Tuning a minibinder against a phosphotransferase system protein

An isoleucine at the start of a short helix is the landmark of this binding site, offering both a branched nonpolar side chain and a backbone free to form a hydrogen bond. It belongs to the target, a phosphotransferase system protein from Eubacteriales, or possibly one domain of it. The binder is a helical miniprotein of 92 residues. All structures and outcomes here are computed, and none is measured in an experiment.

Target sequence: MKKEIIKVELKNGLEATPAAMLVQVASTYDSKIYLQSEDGTVKVNAKSIMGMMSMGLLAGENVVVTAEGNDENAAVEGIAQYLSGKDPVK

Starting binder sequence: DLLRKEIANFLKRLFREMLKKYPKEKKEYEKYFEENFEKIVDFFYNGMADDIKAGKFSMEDNFYKLLEVFQGYFIYNFEVDMERKAKLKLHN

The two are predicted to dock like this:
Amino acid sequence: MKKEIIKVELKNGLEATPAAMLVQVASTYDSKIYLQSEDGTVKVNAKSIMGMMSMGLLAGENVVVTAEGNDENAAVEGIAQYLSGKDPVK
Amino acid sequence: DLLRKEIANFLKRLFREMLKKYPKEKKEYEKYFEENFEKIVDFFYNGMADDIKAGKFSMEDNFYKLLEVFQGYFIYNFEVDMERKAKLKLHN
Repeated sequence: MKKEIIKVELKNGLEATPAAMLVQVASTYDSKIYLQSEDGTVKVNAKSIMGMMSMGLLAGENVVVTAEGNDENAAVEGIAQYLSGKDPVK
Repeated sequence: DLLRKEIANFLKRLFREMLKKYPKEKKEYEKYFEENFEKIVDFFYNGMADDIKAGKFSMEDNFYKLLEVFQGYFIYNFEVDMERKAKLKLHN
């Protein structure tokens, strides 16, 4: 299991577009991936559109990312890159 | 699969609504949507189907939220594909 705390550095937090992109990133990995609020009150499947739409992360908040599977390290790194405001494709 | 067809038809509705905001891009967006439709359906099916089947989520009740998600997903992936095929400065 790979676990990291990542600061959301996206300008407007995890609004609809970044939420959709994060689901897409998470879905490219075989690992089971969850995002959890820092206080532990909200935990969502990173591959669920409904879950990501409802999470409501704001810029500057921390999120706990966990991944478990054969590609867990790559999964956490890919999610961390996106949440850091880096867009490696653009 | 009846749900997959339902999602596919709903995505066509979302796409037509999105196109109203992008008249200049209509031809290129339509070509991309047509060429990548099954991939788009797969993404939304895999991301929503279980919650819909469980009665936890209704596409109609969330039409405008899903429109925003669809727009973000579609335009990002369109731009990635355009950059792969062409110069960085082509239509955004």

In the starting model, the target's isoleucine, I49, lies against F43, F44 and M48 of the binder's second helix and forms a backbone hydrogen bond with the binder's G47. Binder D51 hydrogen bonds to target S48 and, along with binder F57, rests on target M50. The binder's third helix runs past the target's M53, M21 and Q24. Each trial mutates the best design so far, called the template, and is judged against it. Mutated positions always belong to the binder.

Trial 1 changes E to K at position 83, in the third helix, where the glutamate only grazes the target's V89. Predicted binding is about the same. The lysine brushes target K90 instead, and such a marginal contact seems to tolerate either charge. The template keeps E83.

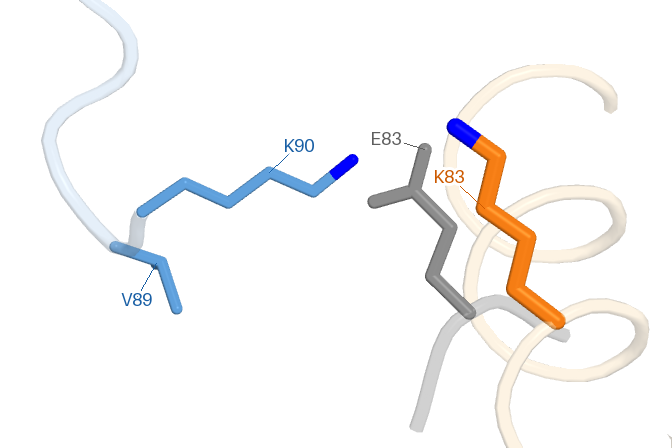
E to K at position 83 near target V89 and K90, with the old side chain in gray, the new one in orange and target residues in blue. Only one of the repeated predictions is pictured each time, with dashes for its possible hydrogen bonds; the text goes by what most predictions agree on, which may be fewer bonds.

Trial 2 combines G to N at position 47 with N to L at position 77. The glycine makes the backbone hydrogen bond to target I49, and the asparagine in the third helix hydrogen bonds to target Q24. The pair is predicted to weaken binding and is dropped. N47 keeps the backbone bond, touches the target's V23, K47 and I49, and hydrogen bonds to its S27, while L77 has only a faint contact with Q24. The lost bond to Q24 could be the cost, as could a side chain wedged where the backbones meet. Either way, added contacts do not guarantee a better design.

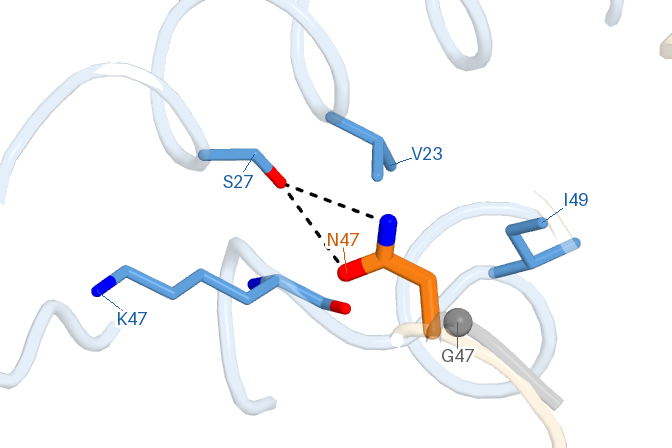
G to N at position 47, with target V23, S27, K47 and I49.

Trial 3 changes Y to K at position 76, in the third helix. The tyrosine lies against target M21 and hydrogen bonds to target D87. Predicted affinity rises. The lysine still reaches M21 and now forms a salt bridge with D87. It probably suits this spot because its hydrocarbon stem can cover the methionine while its positive tip meets the acid. K76 enters the template.

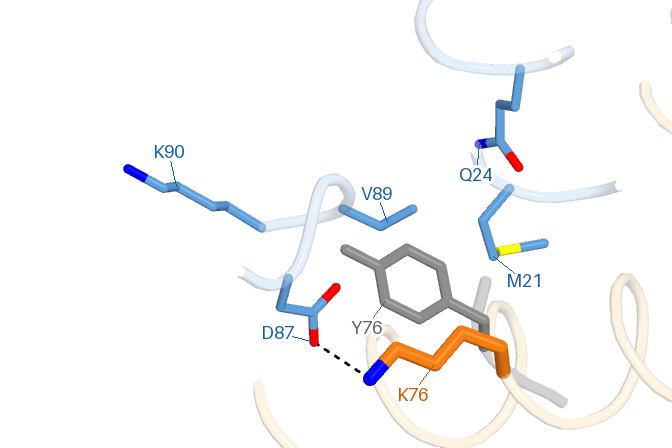
Y to K at position 76, with target M21, Q24, D87, V89 and K90.

Trial 4 changes F to H at position 15, a first-helix residue with no lasting contact with the target. The ranking hardly moves. The histidine also stays clear of the target, which likely explains the indifference, and F15 remains.

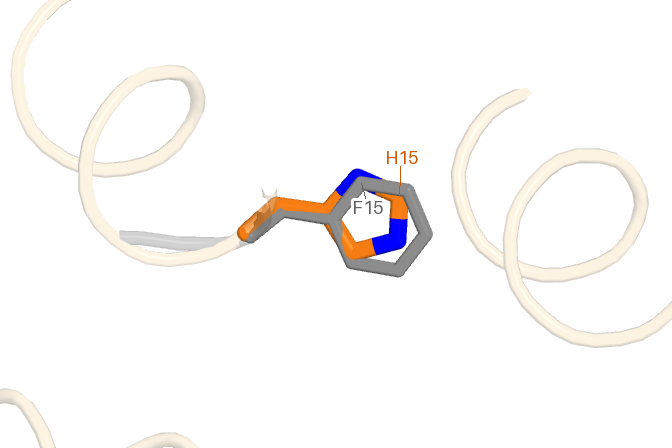
F to H at position 15, with no target residue near enough to draw.

Trial 5 changes M to L at position 18, also in the first helix and away from the interface. The calculation shows no real preference. One nonpolar side chain replaces another without engaging the target, and the template stays as it is.

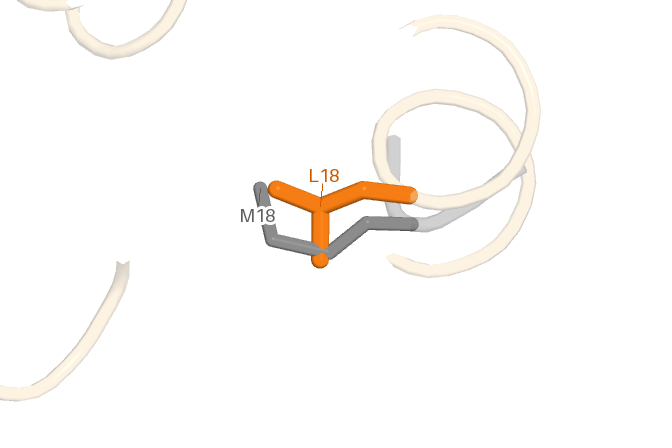
M to L at position 18, with no target residue close enough to show.

Trial 6 changes L to D at position 66, in the third helix, where the leucine lightly touches the target's I49 and M53. The variant is predicted to bind far worse and is discarded. It cannot be placed reliably on the target, so its contacts are unknown. A plausible cause is the cost of stripping water from a charged group in nonpolar surroundings, and the leucine may also support the binder's own fold.

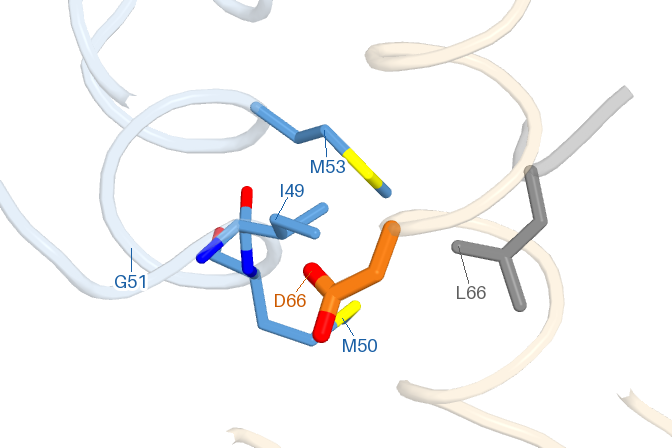
L to D at position 66, laid onto the template's pose, with target I49, M50, G51 and M53.

Trial 7 pairs M to L at position 18 with V to F at position 69. The methionine is off the interface, and the valine, in the third helix, rests against target M53. This design ranks higher. L18 stays away from the target, but F69 spreads across the target's A19, A20, V23, I49 and M53. Elsewhere, binder K56 gains contact with target M50, and binder F43 loses contact with I49. Since the leucine alone made no difference in trial 5, the phenylalanine is the likely source of the gain. The small alanines appear to leave room that a ring can fill and a valine cannot. Both mutations are carried forward.

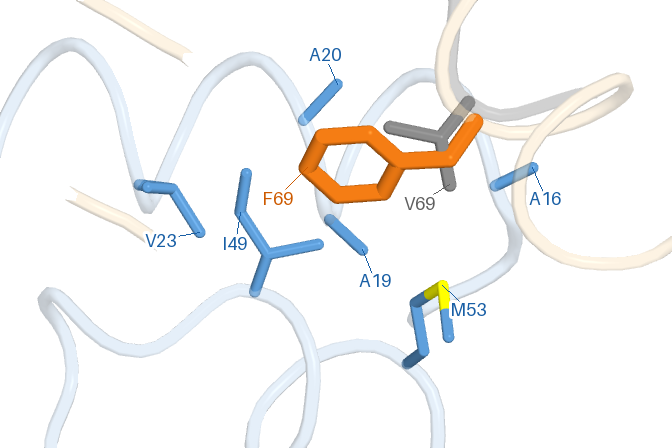
V to F at position 69, with target A16, A19, A20, V23, I49 and M53.

Trial 8 applies F to H at position 15 to the updated template, where the phenylalanine still has no stable partner on the target. Predicted affinity is essentially unchanged. The histidine again finds nothing to hold, and it is not kept.

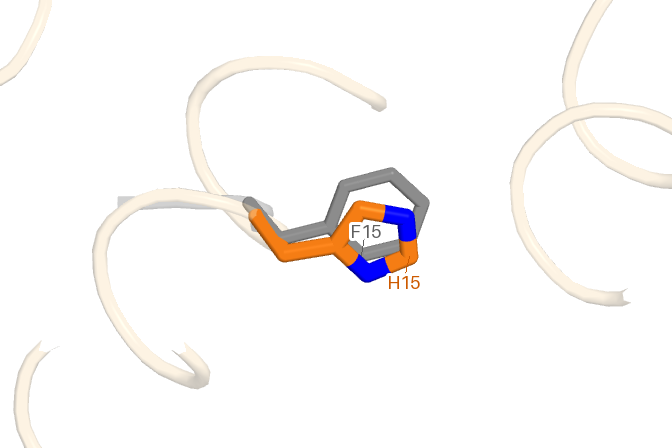
F to H at position 15, with no target residue in drawing range.

Trial 9 changes F to Y at position 69, adding a hydroxyl to the ring that covers target A19, A20, V23, I49 and M53. Predicted affinity falls sharply. The tyrosine hydrogen bonds to the backbone of A19 and keeps the other contacts except the one with V23. The pocket seems too snug and nonpolar for the hydroxyl, and the new bond apparently does not repay the cost of burying it. F69 stays.

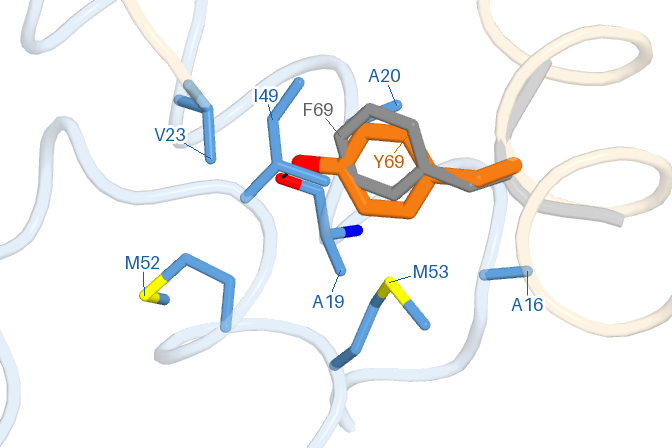
F to Y at position 69, with target A16, A19, A20, V23, I49, M52 and M53.

Trial 10 makes two mutations, L to S at position 66 and N to G at position 77. In this template the leucine sits firmly against target M53, and the asparagine hydrogen bonds to target Q24. The calculation strongly disfavors the pair, and neither is adopted. S66 hardly reaches M53, and G77 has no steady contact. Binder K65 also loses M53, although binder Y73 picks up Q24. Thinner packing, the missing hydrogen bond and a helix loosened by glycine could all contribute, and their shares cannot be separated.

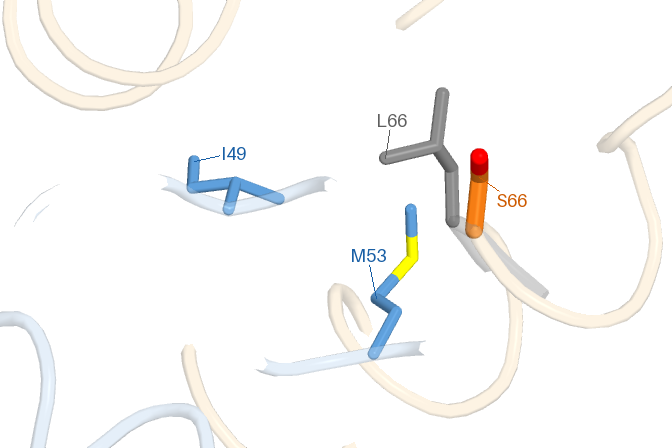
L to S at position 66, with target I49 and M53.

Trial 11 joins D to E at position 51 with F to H at position 69. The aspartate, in the second helix, hydrogen bonds to target S48 and touches M50, while the phenylalanine fills the pocket between target A19 and M53. The variant ranks far lower and is set aside. E51 preserves the aspartate's contacts, but H69 retains only A20 and I49. Binder M48 also loses target I49, and binder K56 loses target M50. The smaller, more polar ring is the natural suspect, although the longer acid may share the blame.

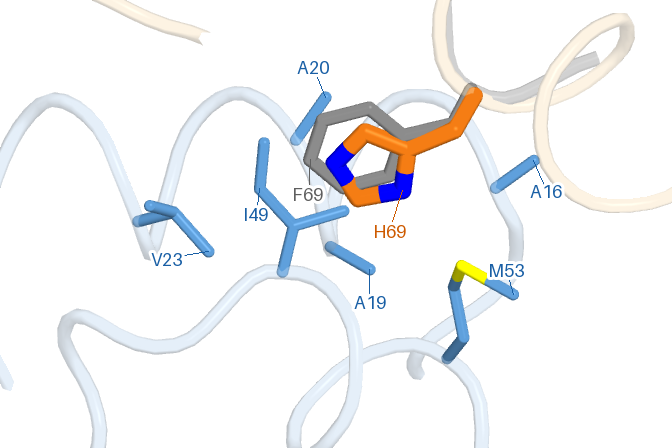
F to H at position 69, with target A16, A19, A20, V23, I49 and M53.

Trial 12 changes D to P at position 51, replacing the side chain that bonds to target S48 and leans on M50. The mutation is predicted to weaken binding. Proline still touches M50 but cannot make the hydrogen bond, and binder K56 loses M50. The missing bond is a likely cause, perhaps along with proline's tendency to distort a helix. The template retains D51.

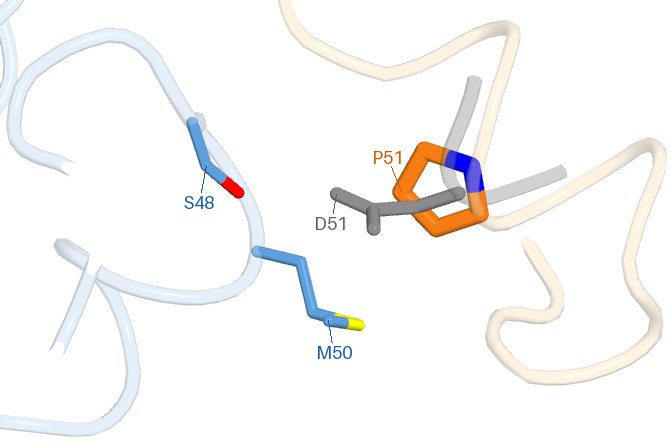
D to P at position 51, with target S48 and M50.

Trial 13 combines E to F at position 68 with F to Y at position 69. The glutamate just skims target A16, and its neighbor occupies the nonpolar pocket. Binding is predicted to be much worse. F68 does no more than skim A16 either, while Y69 again loses V23, this time without a hydrogen bond to A19. Tyrosine alone caused a large drop in trial 9, so it is probably enough to explain this one. Both mutations are left behind.

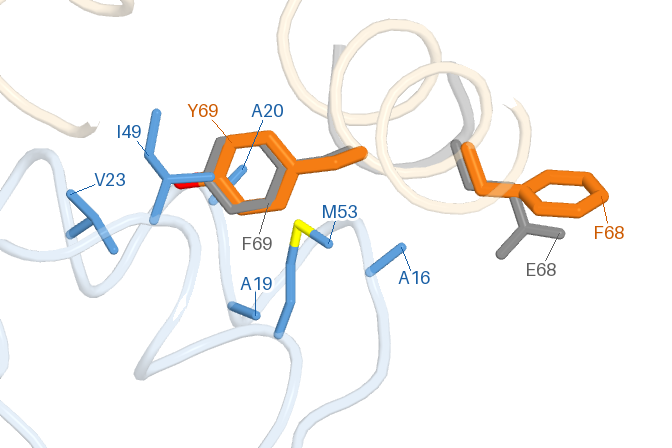
E to F at position 68 and F to Y at position 69, with target A16, A19, A20, V23, I49 and M53.

Trial 14 makes D to S at position 1 and E to K at position 68. The aspartate, at the binder's N terminus, has no regular contact with the target, and the glutamate only fringes target A16. The combination is predicted to bind better and becomes the template. S1 remains off the interface and K68 still only fringes A16, so the contacts do not explain the gain. The binder becomes more positive, which might matter at longer range, but neither mutation can be credited alone.

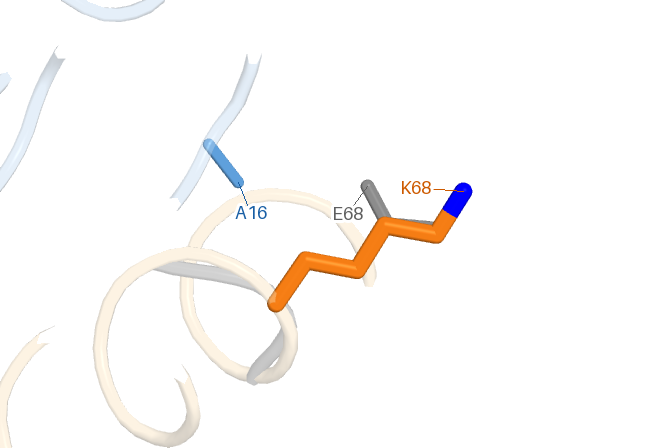
E to K at position 68, with target A16.

Trial 15 changes N to R at position 9, in the first helix and out of steady contact with the target. The variant ranks about level with the template, and N9 stays. The arginine finds no partner either, which suggests that extra positive charge does not help just anywhere.

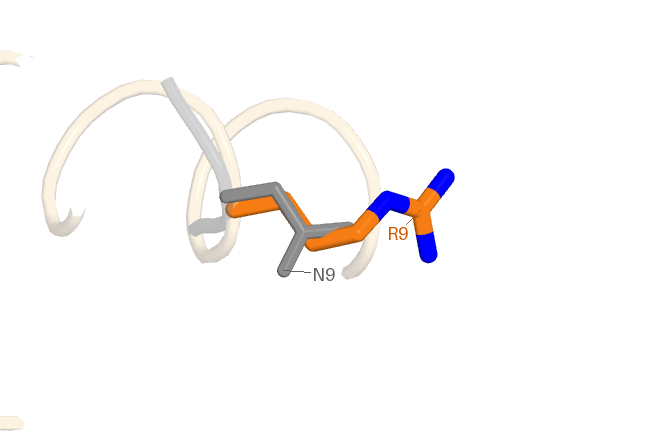
N to R at position 9, with no target residue nearby to draw.

Trial 16 pairs M to Q at position 82 with E to K at position 83, both late in the third helix and without persistent target contacts in this template. Predicted binding holds steady. Neither new side chain engages the target, so this stretch appears to lie beyond the working interface. The mutations are not retained.

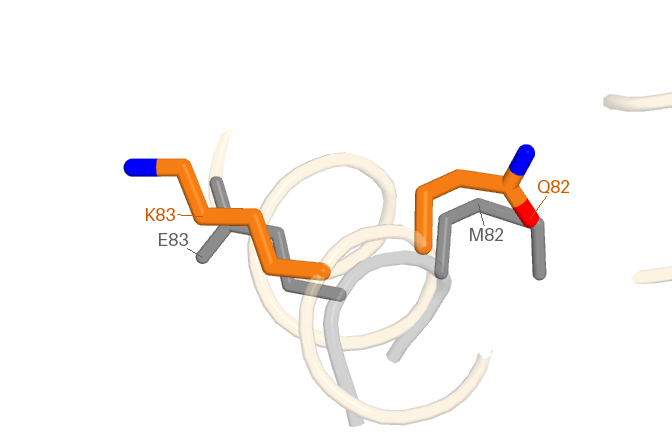
M to Q at position 82 and E to K at position 83, with no target residue close enough to appear.

The best design overall comes from trial 14. It carries S1, L18, K68, F69 and K76, ranks far higher than the starting design, and has a confidently predicted interface.

Final binder sequence: SLLRKEIANFLKRLFRELLKKYPKEKKEYEKYFEENFEKIVDFFYNGMADDIKAGKFSMEDNFYKLLKFFQGYFIKNFEVDMERKAKLKLHN

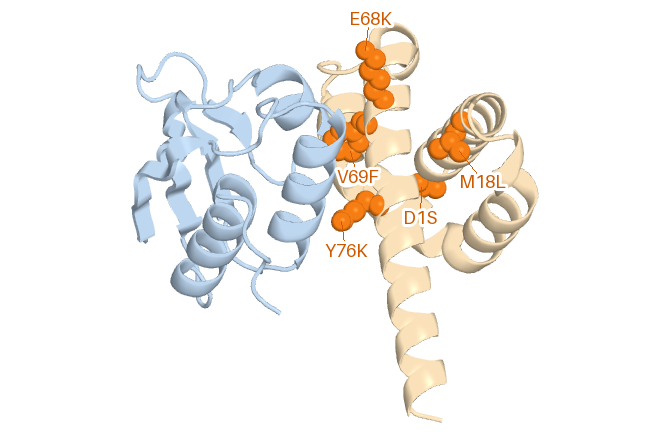
The whole final complex, with the target in pale blue, the binder in pale orange and the side chains that differ from the start as orange spheres.

For this target, the predictions favor a nonpolar center, anchored by phenylalanine at binder position 69 against target A19, A20, V23, I49 and M53. They also favor leucine at position 66 beside M53. In the final model, binder F43, F44, M48, F57 and Y73, together with K56 and K65, complete the cover over target M21, V23, I49, M50 and M53, though no trial varies them.

Around that center, the predictions favor keeping binder G47 for close backbone contact with target I49, a hydrogen-bonding side chain such as D51 for target S48, and N77 for target Q24. The evidence for G47 and N77 comes only from paired mutations. Lysine is preferred to tyrosine at position 76, where it lies on target M21, although its salt bridge to D87 is not among the final model's contacts. S1 and K68 are favored as a pair for reasons that remain unclear, while the mutations tried at positions 9, 15, 18, 82 and 83 matter little. The calculation argues against proline at position 51 and, most strongly, against designs that put a polar ring at position 69 or a small polar or charged side chain at position 66.